The target is a CBS domain-containing protein from a Saprospiraceae bacterium.

Target sequence: MNVNAPVSDYMSYPPYSVQPEDPLKLAQELFLEHQIHHLLVTEDEQLRGILSYGDLLYLLNRMDNDGFEAYRNQVRLKNYKVNEIMSSQVITLQKDEPLLNALNLFLEKRINALPIMDGDKLVGIITTRDIIKNLVKAAAVKTAS

Starting minibinder sequence: HESYEESERSYREDEKFRREMKEYLKEHLKIVSAILALDASGFIHMTPEQREEYEEAQRQLARGHFDKKEALELIKKLNKLLN

A model of the two together, with the target as the first chain:
């Protein structure tokens, strides 16, 4: 792992997205289908926010997810919209910024995910999970040699 | 009949939710541990307060067994610590 390399070397692409008016049920399906913990929220090809699986899990737990309510809570997710729980103030990085900038932001801003931009164009997302994946890859290459 | 079917679907969904929760917390043990390792290696620099927050979360996650209340409190803590 090279902390001075561009974040684009470590990012996930293409990023998965939803729209602000989409039901939370759609977001849940995407989190599970793609095994991701963050979704970008876009409208007219512009970044509007970010939605985390943690926020969804917290919401579901607050809805009394015991054995009698769990199915009804899944039905209720069709009535919640993404914009009701998304974070609308999103910190981003340009694709050529060093990885070190992402690492410092994860700590300083208490976040797990950063959208990656190329000018005004959304091109990817970098997450703490991406960092773990690269540490594991580096360890595997070292032991294979 | 419909009531029975609704109850059965709810139990299946609750089981899925508990499994998803457990995997989410297990993954976050890896994330918290990786961030602590980056600090220990000198790639990032935590304050003593930040380190204590991450170490406490690591200890709680490392228990590996959580009832519903404990899992909720831990998700709340994780959402505040890094989201």
């Amino acid at each position: 792992m090279n902390v001075n390399a561009p974040v684009s070397d470590y990012m996930s692409y293409p990023p998965y997205s939803v729209q602000p008016e989409d039901p939370l049920k759609l977001a849940q399906e995407l989190f599970l289908e793609h095994q991701i913990h963050h979704l970008l929220v876009t409208e007219d090809e512009q970044l509007r926010g970010i939605l985390s699986y943690g926020d969804l899990l917290y919401l579901l737990n607050r809805m009394d997810n015991d054995g009698f309510e769990a199915y009804r809570n899944q039905v209720r997710l069709k009535n919640y919209k993404v914009n009701e729980i998304m974070s609308s103030q999103v910190i981003t990085l340009q694709k050529d910024e060093p990885l070190l900038n992402a690492l410092n932001l994860f700590l300083e801003k208490r976040i797990n995910a950063l959208p990656i931009m190329d000018g005004d164009k959304l091109v990817g997302i970098i997450t703490t999970r991406d960092i773990i994946k690269n540490l594991v890859k580096a360890a595997a290459v070292k032991t294979a040699s | 009949h419909e009531s029975y079917e609704e109850s059965e679907r709810s139990y299946r969904e609750d089981e899925k939710f508990r499994r998803e929760m457990k995997e989410y917390l297990k993954e976050h043990l890896k994330i918290v541990s990786a961030i602590l390792a980056l600090d220990a290696s000198g790639f990032i620099h935590m304050t003593p307060e930040q380190r204590e927050e991450y170490e406490e979360a690591q200890r709680q996650l490392a228990r590996g067994h959580f009832d519903k209340k404990e899992a909720l409190e831990l998700i709340k803590k994780l959402n505040k610590l890094l989201n």

All structures and binding outcomes here are computed predictions, with no affinity measurements behind them.

## Candidate 1: D14A

The starting design is the first reference, and against it the binder change D14A is computed to be strongly unfavorable. In helix 1, D14 rests against target G67. Alanine keeps that contact and adds target D66, but farther away binder I31 loses target T128 and R129, and binder F43 loses target V3. These distant losses suggest that the binder sits differently without the aspartate. The change is dropped.

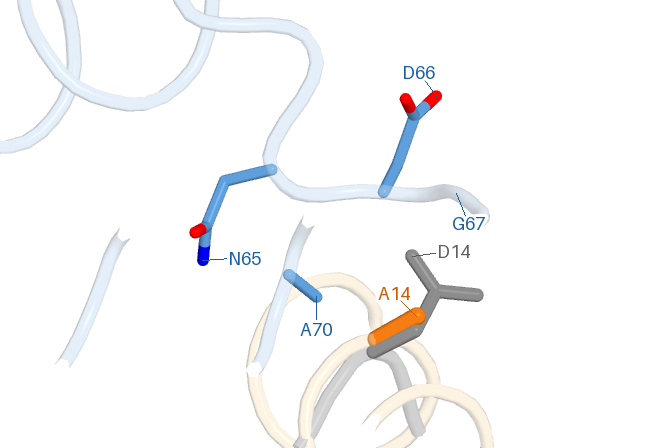
D14A near target D66 and G67, with the old side chain in gray, the new one in orange and target residues in blue. These views use one predicted model apiece and draw its polar contacts as dashes; the text follows the consensus of the predictions, so the two can differ.

## Candidate 2: L82E

The predicted effect of L82E, in the binder's C-terminal loop, is strongly negative. L82 lies against target N112 and hydrogen-bonds to it through the backbone. Glutamate stays in touch but loses the bond, and the start of helix 1 loses contacts with target F68, Y71 and R72. A charged side chain may seat this tail less well than leucine, which is retained.

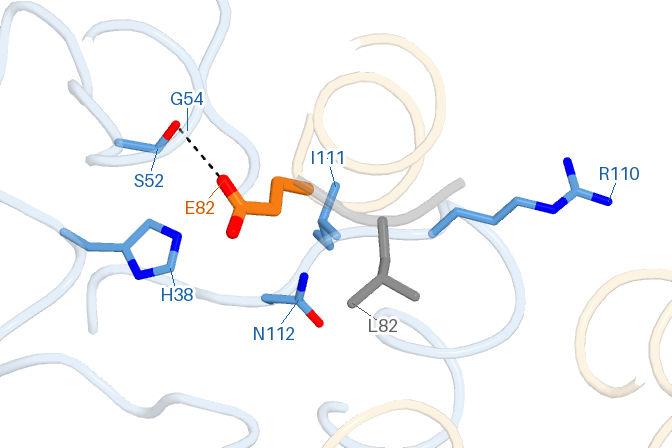
L82E with target R110, I111 and N112.

## Candidate 3: L38M and L82A

Together, L38M and L82A are computed to be highly unfavorable. In the reference, binder L38 in helix 1 meets target L103, and binder L82 meets target N112. The candidate cannot be placed reliably on the target, so there are no new contacts to interpret, and neither change can be singled out. The reference stands.

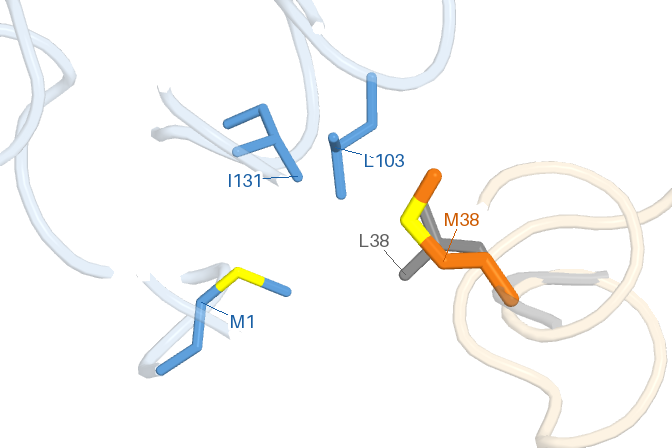
L38M with target M1, L103 and I131.

## Candidate 4: I44V

I44V has a negative predicted effect. From the loop after helix 1, I44 nestles against target L103 and L107, a hydrophobic patch on a helix. Valine reaches both, but binder I31 loses target R129 and binder A34 loses target I132. Plausibly, a side chain one carbon shorter reaches the patch only by shifting helix 1. Isoleucine stays.

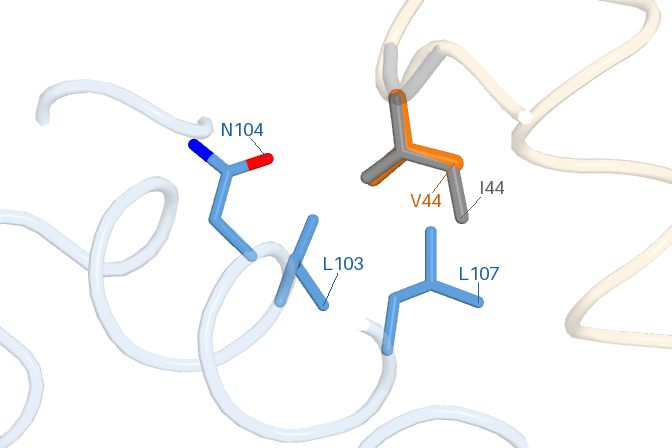
I44V beside target L103, N104 and L107.

## Candidate 5: I44L

At the same position, I44L is computed to be strongly unfavorable. Leucine holds target L103 but lets go of L107. New hydrogen bonds form to target G54 and D55, yet the start of helix 1 loses interactions with target F68, Y71 and R72, and binder D14 approaches the similarly charged target E69. Valine keeps isoleucine's branch point and leucine keeps its size, so the patch appears to need both features. I44 is kept.

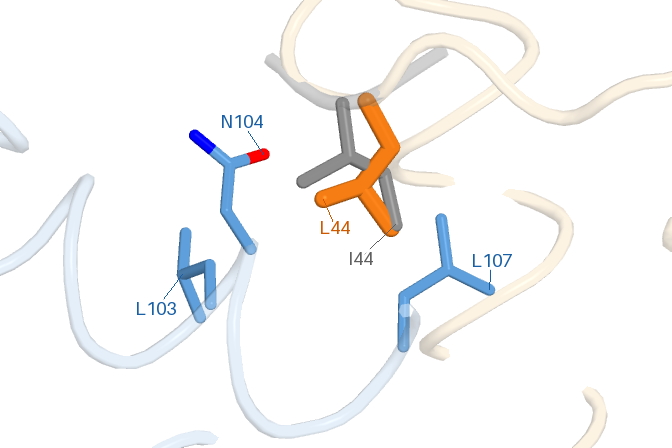
I44L beside target L103, N104 and L107.

## Candidate 6: F17D and E53Q

For F17D with E53Q, the predicted effect is large and negative. Binder F17 in helix 1 covers target L57, L60, N61 and N65, while binder E53 in helix 2 forms a salt bridge with target R110. No dependable bound structure emerges for the candidate. Putting a carboxylate against leucines and neutralizing a salt bridge could each be costly, but their shares are unknown. Both changes are discarded.

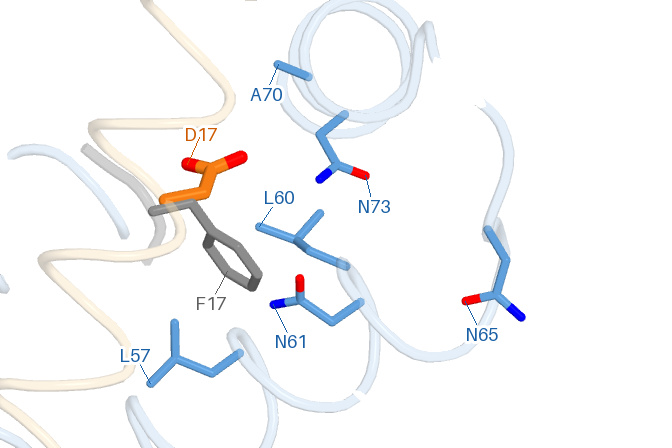
F17D among target L57, L60, N61 and N65.

## Candidate 7: M21L and Y24E

The helix 1 pair M21L and Y24E is computed to be very unfavorable. M21 only grazes target N61, whereas leucine reaches target L57. Y24 spans target H37, Y53, G54 and L57, of which glutamate keeps only Y53 and L57. Contacts also shift elsewhere, with binder I31 trading target R129 and I132 for N112. Losing the broad aromatic ring is a likely cause, though the pair does not isolate it. The reference is unchanged.

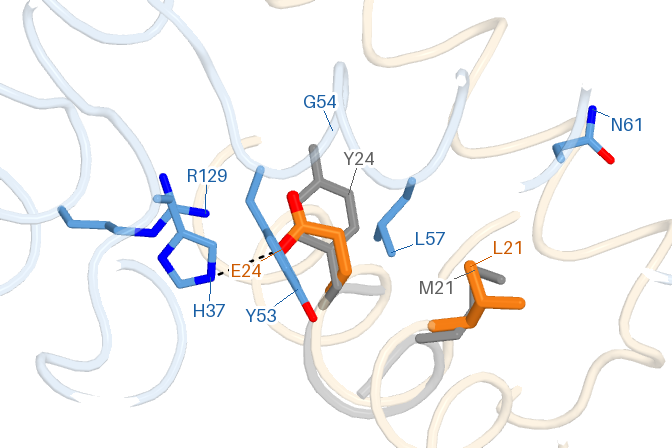
Y24E and M21L with target H37, Y53, G54, L57 and N61.

## Candidate 8: S10N and N83R

The predicted effect of S10N with N83R is positive. In helix 1, S10 hydrogen-bonds to the backbone of target F68 and Y71. Asparagine keeps those bonds and adds the backbone of target A70, although it no longer leans on Y71.

At the C-terminus, arginine preserves the binder's backbone bonds to target H38 and R110. It replaces N83's hydrogen bonds to target S52 and D55 with a salt bridge to D55 and a hydrogen bond to target S87. Either set of polar interactions could outweigh the lost contact between binder I31 and target R129. Both changes are carried into the new reference.

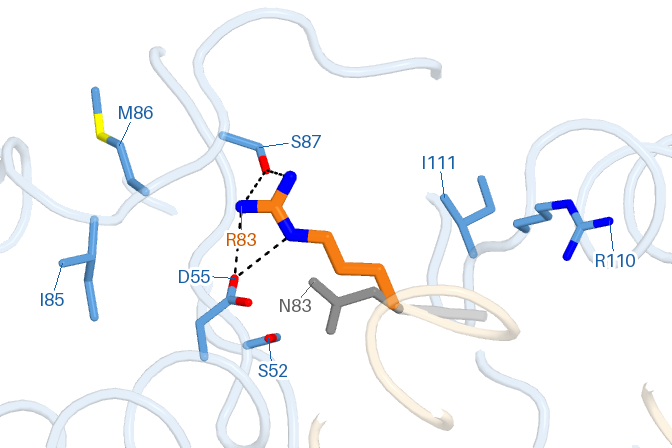
N83R with target S52, D55, S87 and R110.

## Candidate 9: I35T

I35T, in helix 1, is computed to be strongly unfavorable. I35 merely brushes target T128, and threonine has no lasting target contact, so local contacts explain little. Binder K68 gains a salt bridge to target E69, while the start of helix 1 loses interactions with target F68, Y71 and R72. Isoleucine may support the binder's own fold better than polar threonine does, and it is retained.

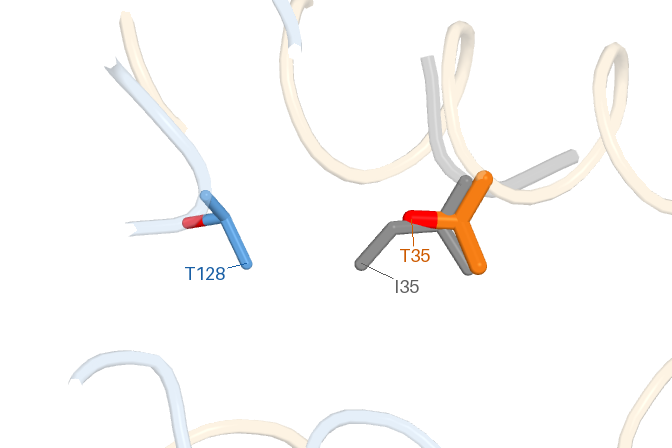
I35T near target T128.

## Candidate 10: E27D and R83P

Combining E27D and R83P has a strongly negative predicted effect. E27 in helix 1 touches target H37 and pairs with target R129, while R83 ties the tail to target H38, D55, S87 and R110. The candidate's position on the target is uncertain. Aspartate shortens the acid's reach, and proline lacks both a positive side chain and a backbone NH, so either could be responsible. Neither is adopted.

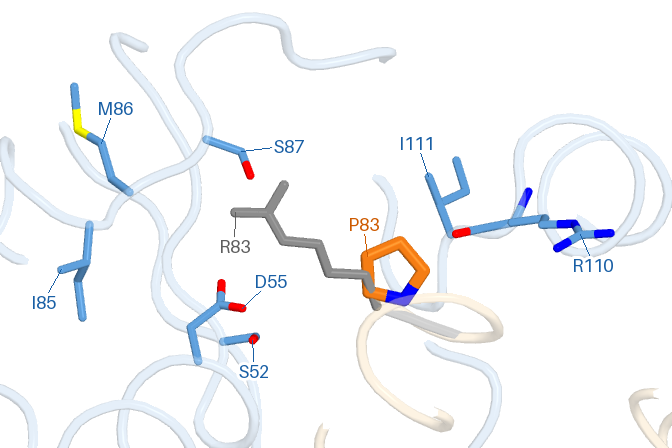
R83P with target D55, S87 and R110.

## Candidate 11: N79T

In helix 3, N79T is computed to be highly unfavorable. N79 sits against target G54 and hydrogen-bonds to its backbone. Threonine remains in contact without the bond, and binder K68 loses target D64. Glycine leaves its backbone accessible, and asparagine's longer amide side chain probably reaches it where threonine's hydroxyl cannot. The reference keeps N79.

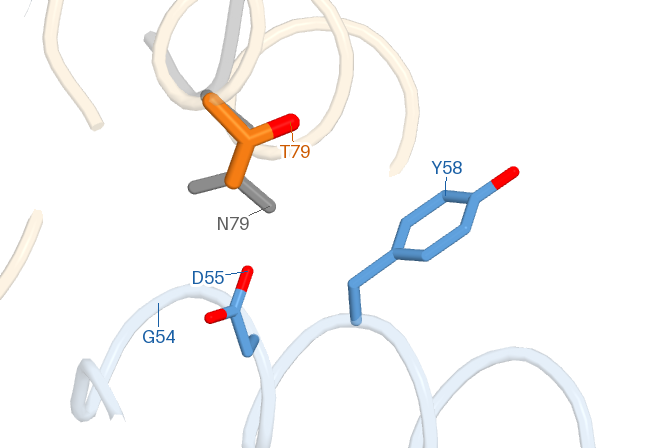
N79T beside target G54, D55 and Y58.

## Candidate 12: R9F

The predicted effect of R9F is roughly neutral. Early in helix 1, R9 lies along target Y71, and phenylalanine extends that contact to target A70 and Q74. However, binder E13 loses target Y71 and Q74, among other shifts. The ring seems to take over surface that a neighbor already covered. R9 remains.

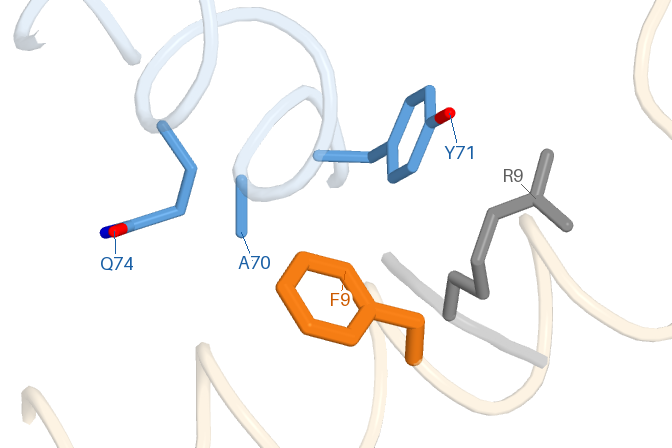
R9F with target A70, Y71 and Q74.

## Candidate 13: R9H

R9H is computed to make little difference. Histidine rests on target Y71 as arginine does, with no contacts altered elsewhere. Since arginine, phenylalanine and histidine fare alike, a flat group against the tyrosine may be enough, whatever its charge. The reference stays as it is.

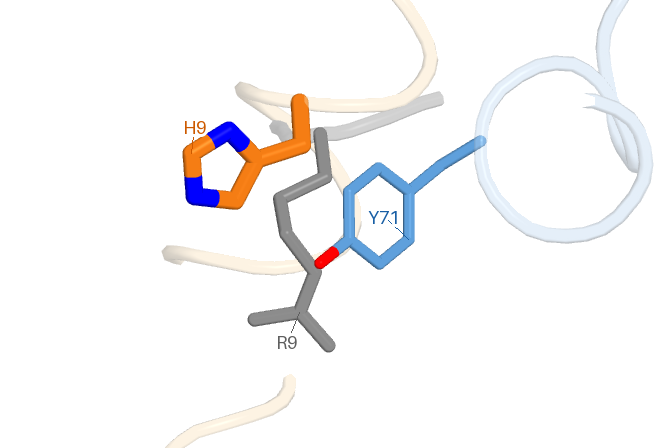
R9H next to target Y71.

## Candidate 14: L72A

L72A, in helix 3, is computed to be favorable. Leucine touches target Y58 and N61, whereas alanine touches only N61, and binder I75 also loses target Y58. Lost contacts do not by themselves explain a gain. Perhaps leucine crowds this spot, and small, helix-friendly alanine lets the surfaces settle. This candidate becomes the reference.

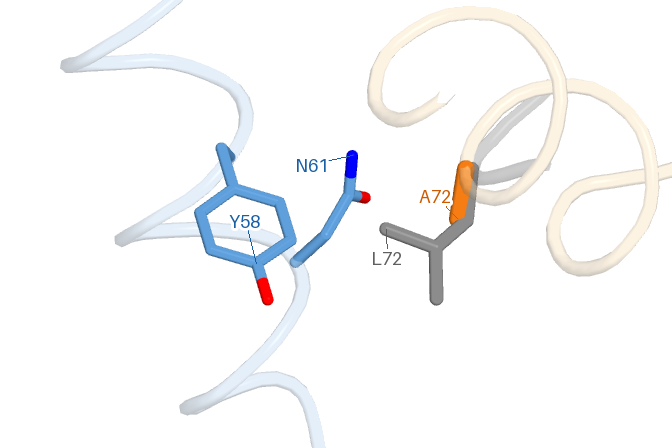
L72A with target Y58 and N61.

## Candidate 15: K68R

K68R has an essentially neutral predicted effect. In the reference, K68 in helix 3 forms a salt bridge with target D64. Arginine instead hydrogen-bonds to the backbone of target D64 and N65 and touches D66, while binder N10 loses target E69. The two ways of engaging this acidic loop appear about equivalent, and lysine is kept.

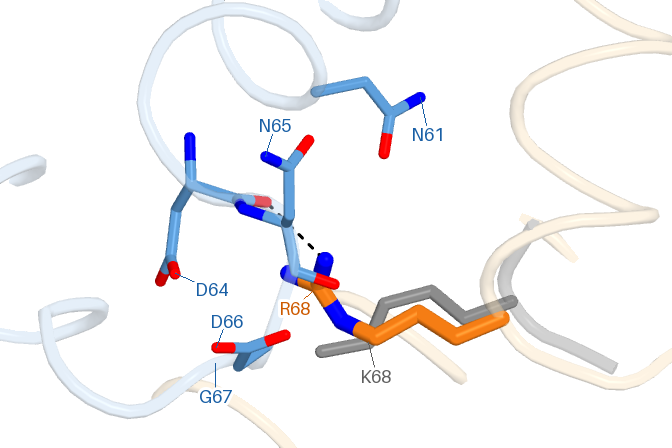
K68R near target D64, N65 and D66.

## Candidate 16: L38M

On its own, L38M is computed to be unfavorable. Methionine keeps leucine's contact with target L103 and adds target I131, so the contacts offer no clear reason. Its flexible chain may cost more to hold in place than branched leucine. This suggests that L38M contributes to the result of candidate 3, though the reference differs. The change is set aside.

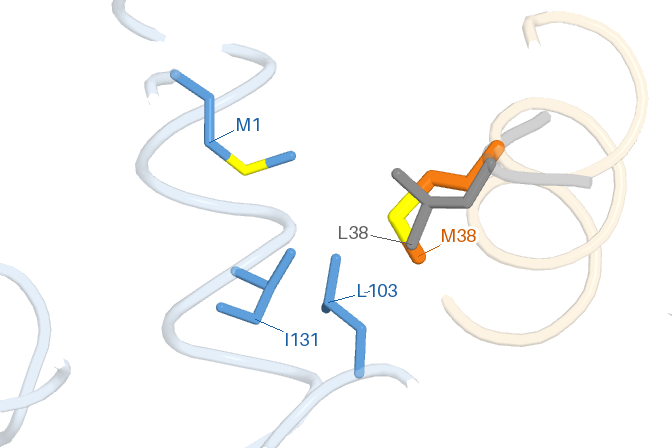
L38M beside target M1, L103 and I131.

## Candidate 17: D14V and L38V

With D14V and L38V, the predicted effect is strongly negative. Valine at binder position 14 removes a negative charge near target D64, but only skims target G67, where aspartate sits snugly. Binder V38 meets target L135 instead of L103. Binder N10 and A72 also lose target E69 and N61, respectively. Both positions are sensitive to single changes, so either valine could contribute. Neither is carried forward.

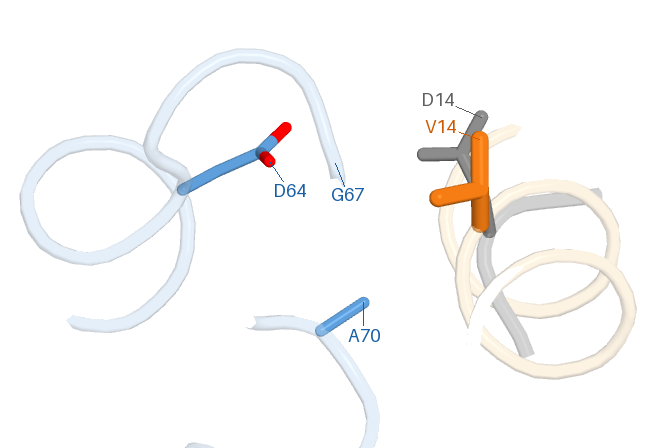
D14V with target D64, G67 and A70.

## Candidate 18: Y24L

Y24L is computed to be strongly unfavorable. Tyrosine lies across target H37, Y53, G54 and L57, but with leucine no trustworthy binding arrangement is found. Read alongside candidate 7, this suggests that the site needs a broad aromatic side chain and that hydrophobicity alone is insufficient. Y24 is retained.

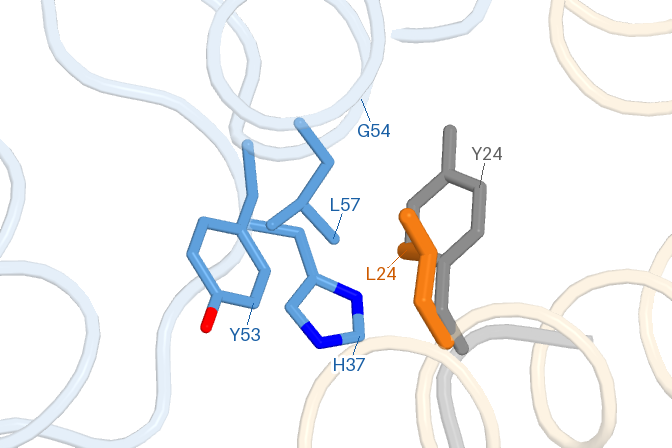
Y24L among target H37, Y53, G54 and L57.

## The resulting design

The best design overall is candidate 14, carrying S10N, L72A and N83R. Relative to the start, their combined predicted effect is strongly positive, and the interface is modelled with confidence.

Final sequence: HESYEESERNYREDEKFRREMKEYLKEHLKIVSAILALDASGFIHMTPEQREEYEEAQRQLARGHFDKKEAAELIKKLNKLLR

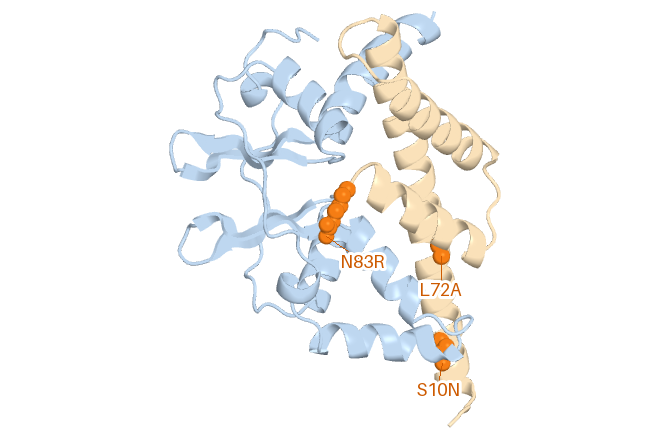
The whole final complex, with the target in pale blue, the binder in pale orange and the side chains from S10N, L72A and N83R as orange spheres.

## What the target wants from a binder

The predictions favor a long first helix with aromatic residues at its center: binder F17 against target L57 and L60, and binder Y24 across target H37, Y53, G54 and L57. The evidence is more direct for Y24, since F17 is changed only in a pair. At the target's L103 and L107 patch they favor the particular branched shapes of binder L38 and I44, where even conservative replacements are computed to be unfavorable.

Around these hydrophobic contacts, the predictions favor polar side chains that reach their partners. Binder N79 bonds to the backbone of target G54. Binder N10 and R83, supported only as a pair, engage the target backbone at F68, A70 and Y71 and the charge of target D55, respectively. The best design also keeps binder E27 and E53 opposite target R129 and R110, though neither is tested alone.

Binder position 72 fares better with alanine than leucine, position 9 accepts arginine, histidine or phenylalanine, and position 68 takes lysine or arginine. The predictions argue against acids in place of binder F17, Y24 or L82, most directly at L82, and against shortening N79. They also discourage treating binder D14 and I35 as free positions merely because they touch so little of the target.